# Mutating a minibinder against a fungal lysozyme

The target was a lysozyme from Fungi incertae sedis.

Target sequence: MSTHANGSAKKEDSGDCCRAVNREGLDLIARWEGFVASPAPDPIGLPTVGYGHLCQQENCAEVKYEFPLTKATALQLLNDDIPKYAICLAKHLNDDVRLNDNQWAALVSWVYNVGCDNAKTSTLVKRLNGGADPNTVAKQELPKWNKAGGKVWQGLVNRRADEVRLFTTVPSKQ

Starting binder sequence: MSEEEKLRRIFERYMKKAEAEMRRFLKTLSKAKLAKAFVRLYERYEKKFERLPEKYEDQLEFFFLRYLTRYFLQE

All structures and effects on binding were computed rather than measured.

## 1. Mutant L65->G

L65->G was predicted to weaken binding, so the starting design remained the incumbent, the best so far. From binder helix 3, leucine had rested against target W153, G155 and L156. Glycine, lacking a side chain, only grazed W153, probably leaving this nonpolar patch uncovered.

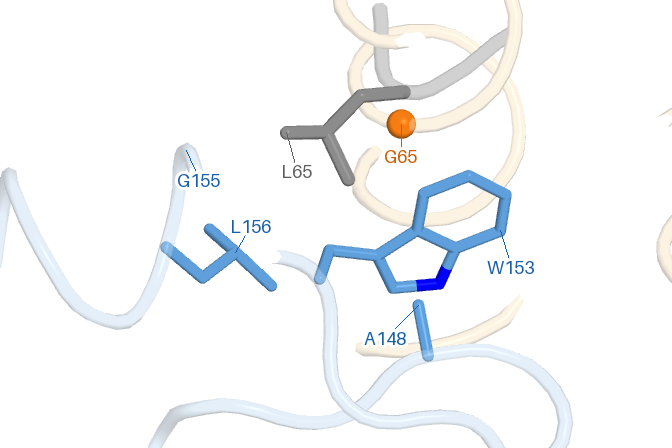
L65->G near target W153, G155 and L156, with the old residue gray, the new orange and the target blue. These views use one predicted model apiece and draw its polar contacts as dashes; a bond that most other predictions lack is treated as absent in the text.

## 2. Mutant L68->M

L68->M was computed to be favorable and was carried forward. In helix 3, methionine kept leucine's contact with target W153 and also reached target A148. Its longer, flexible side chain probably covered this surface more fully.

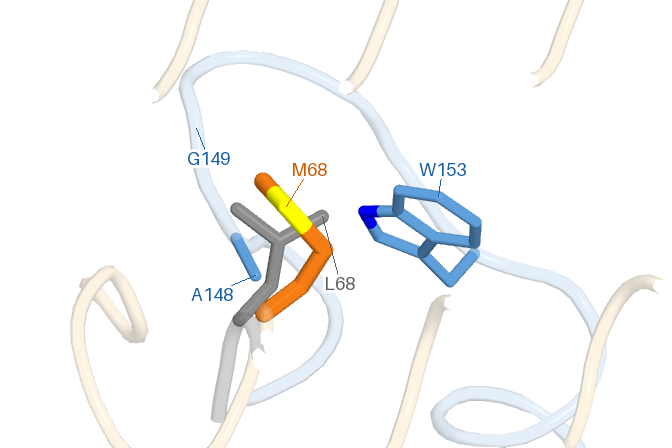
L68->M near target A148, G149 and W153.

## 3. Mutant F62->R, L73->M

With F62->R and L73->M, the design was predicted to bind more strongly and became the incumbent. In helix 3, R62 still touched target G34 but no longer E33. In the binder's terminal loop, M73 met target V114, W145 and L156, as leucine had. Binder R70 lost its salt bridge to target D42. These contacts did not explain the gain.

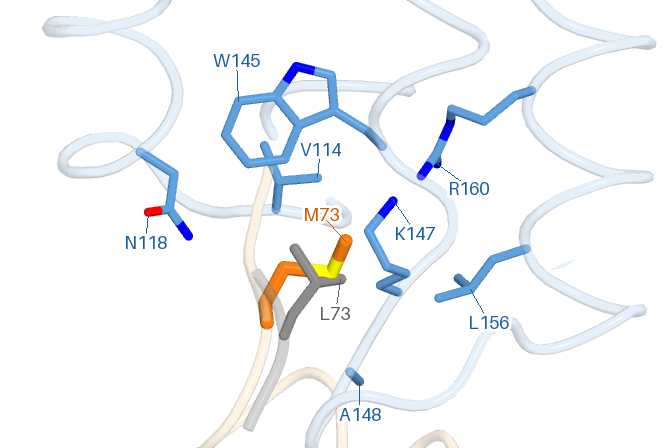
L73->M near target V114, W145 and L156.

## 4. Mutant A35->L, R70->A

A35->L with R70->A was expected to weaken binding greatly and was discarded. L35, in helix 2, made closer contact with target G149. Alanine at 70, however, lost arginine's hydrogen bonds to target T48 and the L46 backbone, along with its contact with L54. Removing that long hydrogen-bond donor was the likelier cause, though it was not tested alone.

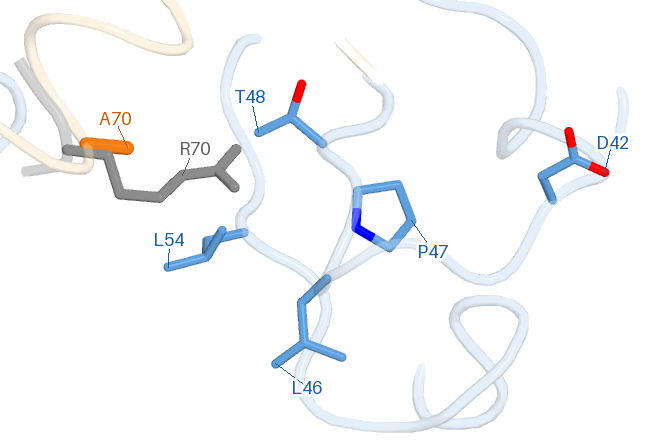
R70->A near target L46, T48 and L54.

## 5. Mutant E61->D, R66->M

The helix 3 pair E61->D and R66->M was modelled as unfavorable and was dropped. Glutamate had touched target W153 and hydrogen-bonded to the backbone of Q154 and G155. Aspartate kept the charge but none of these contacts, apparently being too short. M66 touched target T48, as arginine had.

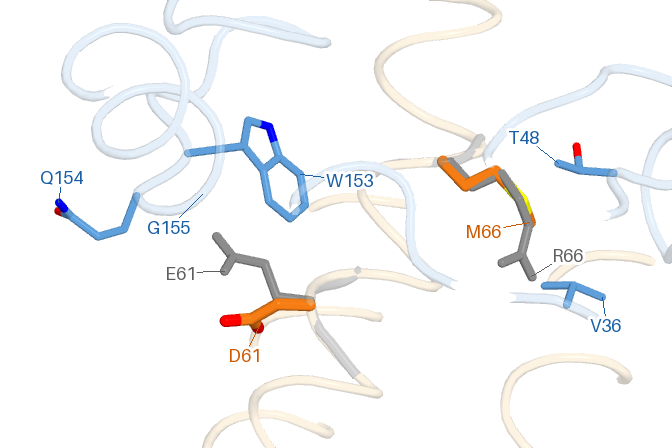
E61->D and R66->M near target T48, W153, Q154 and G155.

## 6. Mutant M22->I, L26->V, Y67->I

The mutant carrying M22->I, L26->V and Y67->I was predicted to bind more strongly than the incumbent and replaced it. I22 and V26 in helix 1 and I67 in helix 3 gathered around target P43, whose nonpolar ring plausibly suited their branched side chains. V26 also retained contact with target I44.

Position 67 gave up its hydrogen bond to target D42, but binder Y71 formed one, and R70 regained its salt bridge there. Binder R66 also bonded to the target's E33 backbone. No single mutation could be credited.

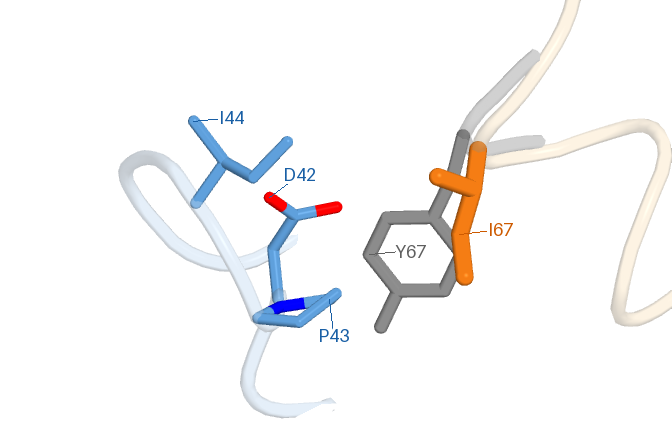
Y67->I near target D42, P43 and I44.

## 7. Mutant E61->L, R62->H

E61->L with R62->H was expected to weaken binding and was not kept. Leucine still lay against target W153, but its hydrocarbon side chain could not accept hydrogen bonds from the Q154 and G155 backbone. H62 lost contact with target G34. Either loss could have contributed.

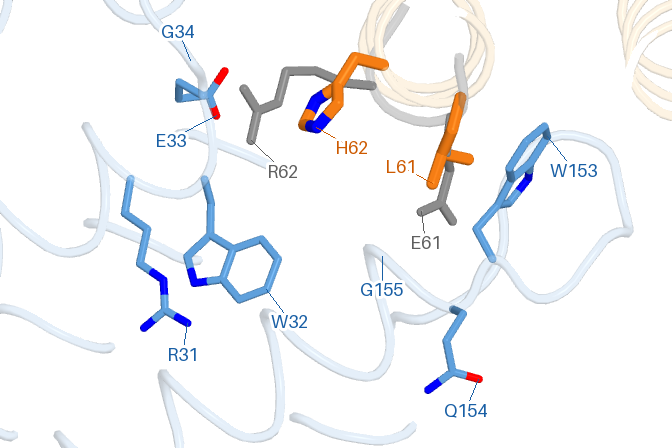
E61->L and R62->H near target G34, W153, Q154 and G155.

## 8. Mutant L65->I, T69->V, Q74->E

Together, L65->I, T69->V and Q74->E had little predicted effect, and the incumbent stayed. I65 preserved leucine's contacts, while V69, also in helix 3, kept target L156 and added N113. In the terminal loop, E74 maintained hydrogen bonds to the backbone of target K147, G149 and G150. Similar side-chain sizes probably preserved the fit.

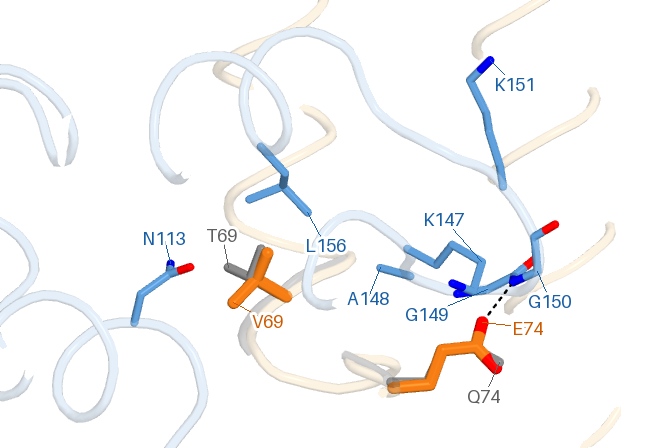
T69->V and Q74->E near target N113, K147, G149 and L156.

## 9. Mutant E43->K, L65->Y

With E43->K and L65->Y, the design was predicted to bind less strongly than the incumbent and was set aside. In helix 2, K43 lost glutamate's marginal contact with target K151. Y65 kept leucine's partners and added a hydrogen bond to the target's W32 backbone, while binder R62 left target G34. Tyrosine's bulk or repulsion between the lysines may have outweighed the new bond.

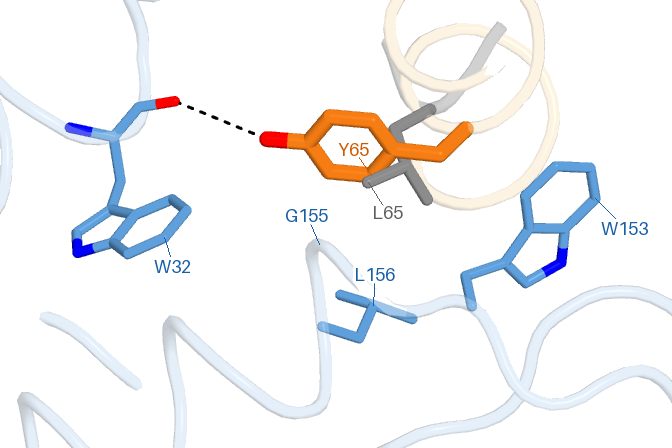
L65->Y near target W32, W153, G155 and L156.

## 10. Mutant R62->Q, R70->A, F72->H

R62->Q, R70->A and F72->H were together expected to weaken binding greatly and were rejected. Q62 lost target G34, A70 lost the salt bridge to target D42 and the hydrogen bond to L46, and loop residue H72 lost the backbone hydrogen bond to target G149. The binder also shifted on the target. As in mutant 4, the result implicated R70 without isolating it.

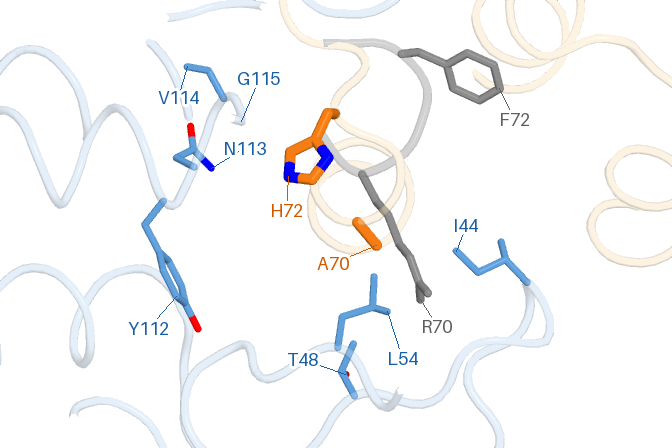
R70->A and F72->H near target I44, T48, L54 and N113.

## 11. Mutant V39->I, F49->L

The helix 2 pair V39->I and F49->L was computed to be roughly neutral and was not adopted. The larger isoleucine retained target K151 and reached G149, apparently to little benefit. Position 49 had no lasting target contact with either side chain.

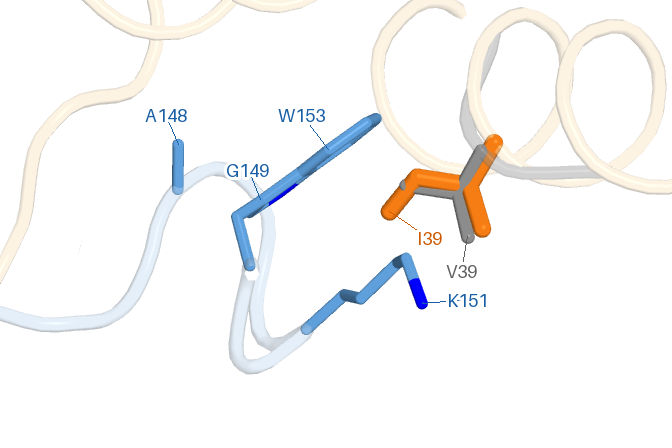
V39->I near target G149 and K151.

## 12. Mutant L65->I, Q74->E

The mutant with L65->I and Q74->E was predicted to bind about as strongly as the incumbent, which stayed. I65 again covered target W153, G155 and L156, and E74 kept glutamine's hydrogen bonds. The bond to target K147 joined backbone to backbone, which may help explain why the added charge was tolerated.

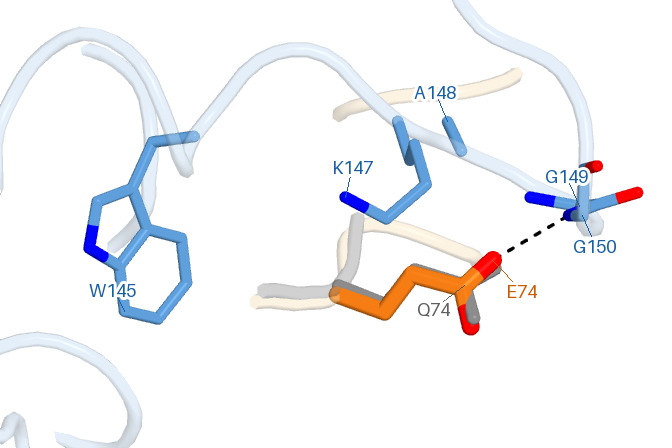
Q74->E near target K147, G149 and G150.

## 13. Mutant K31->R, Y71->F, M73->F

K31->R, Y71->F and M73->F were together expected to weaken binding and were discarded. Position 31, in helix 2, stayed off the interface. In helix 3, F71 still touched target I44 but, lacking tyrosine's hydroxyl, lost the hydrogen bonds to target D42 and the G45 backbone. F73 kept methionine's partners and added target N113. The missing hydroxyl was a plausible cause, as was crowding at 73.

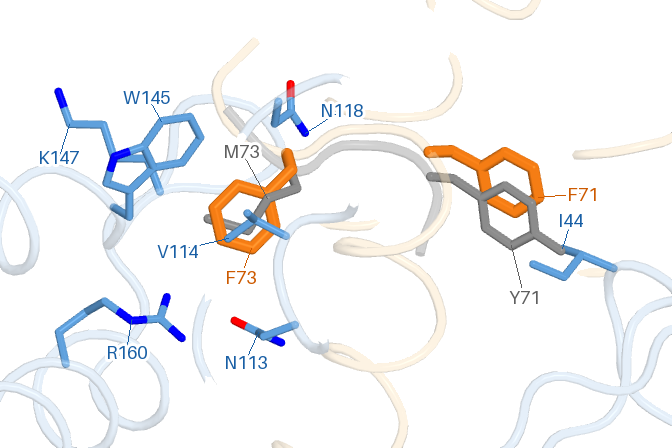
Y71->F and M73->F near target I44, N113, V114 and W145.

## 14. Mutant E61->R

E61->R was modelled as unfavorable and was dropped. Arginine lost glutamate's hold on target W153, Q154 and G155. With mutants 5 and 7, this single mutation suggested that the site called for a hydrogen-bond acceptor long enough to reach the target backbone.

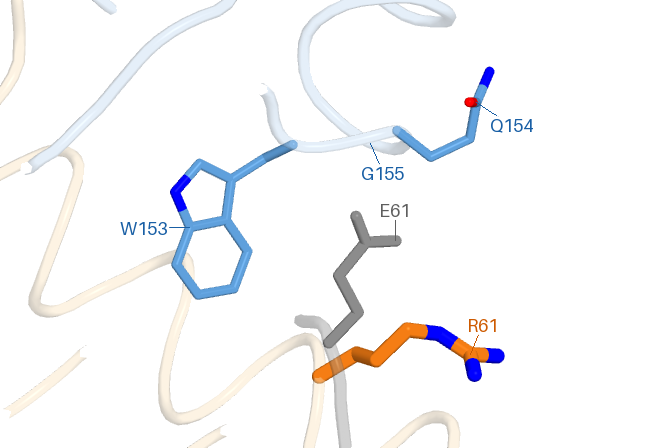
E61->R near target W153, Q154 and G155.

## 15. Mutant E19->T, K55->E

With E19->T and K55->E, predicted binding about matched that of the incumbent, which was retained. Neither position 19 in helix 1 nor 55 in helix 3 engaged the target consistently before or after, so their charges probably mattered little.

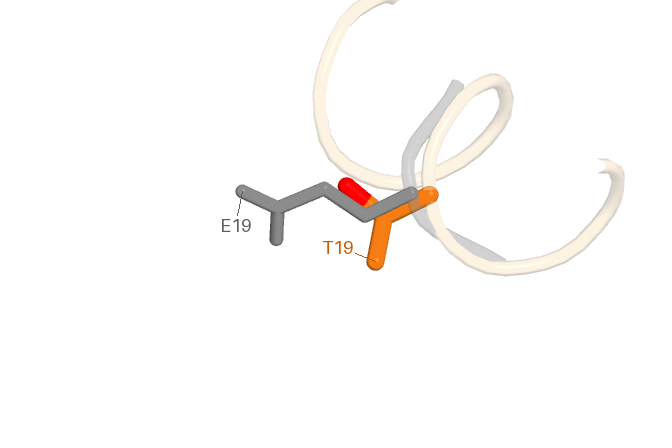
E19->T, with no target residue close enough to be drawn.

## The best design and its lessons

The best design carried M22->I, L26->V, F62->R, Y67->I, L68->M and L73->M. It was predicted to bind far better than the start, with a confidently modelled interface.

Its sequence was: MSEEEKLRRIFERYMKKAEAEIRRFVKTLSKAKLAKAFVRLYERYEKKFERLPEKYEDQLERFFLRIMTRYFMQE

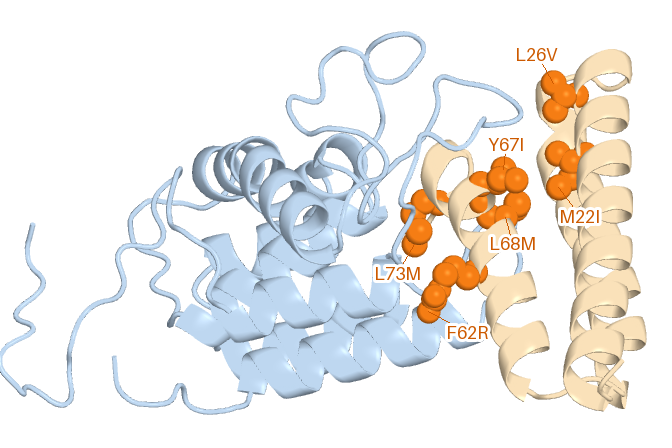
The final complex, with the target pale blue, the binder pale orange and the mutated side chains as orange spheres.

The predictions favored medium-sized nonpolar side chains on the target's hydrophobic patches. Binder leucine or isoleucine at 65 and methionine at 68 covered the surface around target W153, and methionine at 73 met target V114, W145 and L156. Branched residues at binder 22, 26 and 67 surrounded target P43.

They also favored polar groups with sufficient reach: binder E61 for the backbone of target Q154 and G155, and binder R70 and Y71 for target D42 and the nearby backbone. The backbone of binder residues 72 and 74 paired with target G149 and K147.

In the binder, the predictions argued against glycine at 65, replacing E61 and, most strongly though only in combined mutants, truncating R70. Aromatic residues at 65 or 73 and loss of the Y71 hydroxyl were also suspect, but none was tested alone.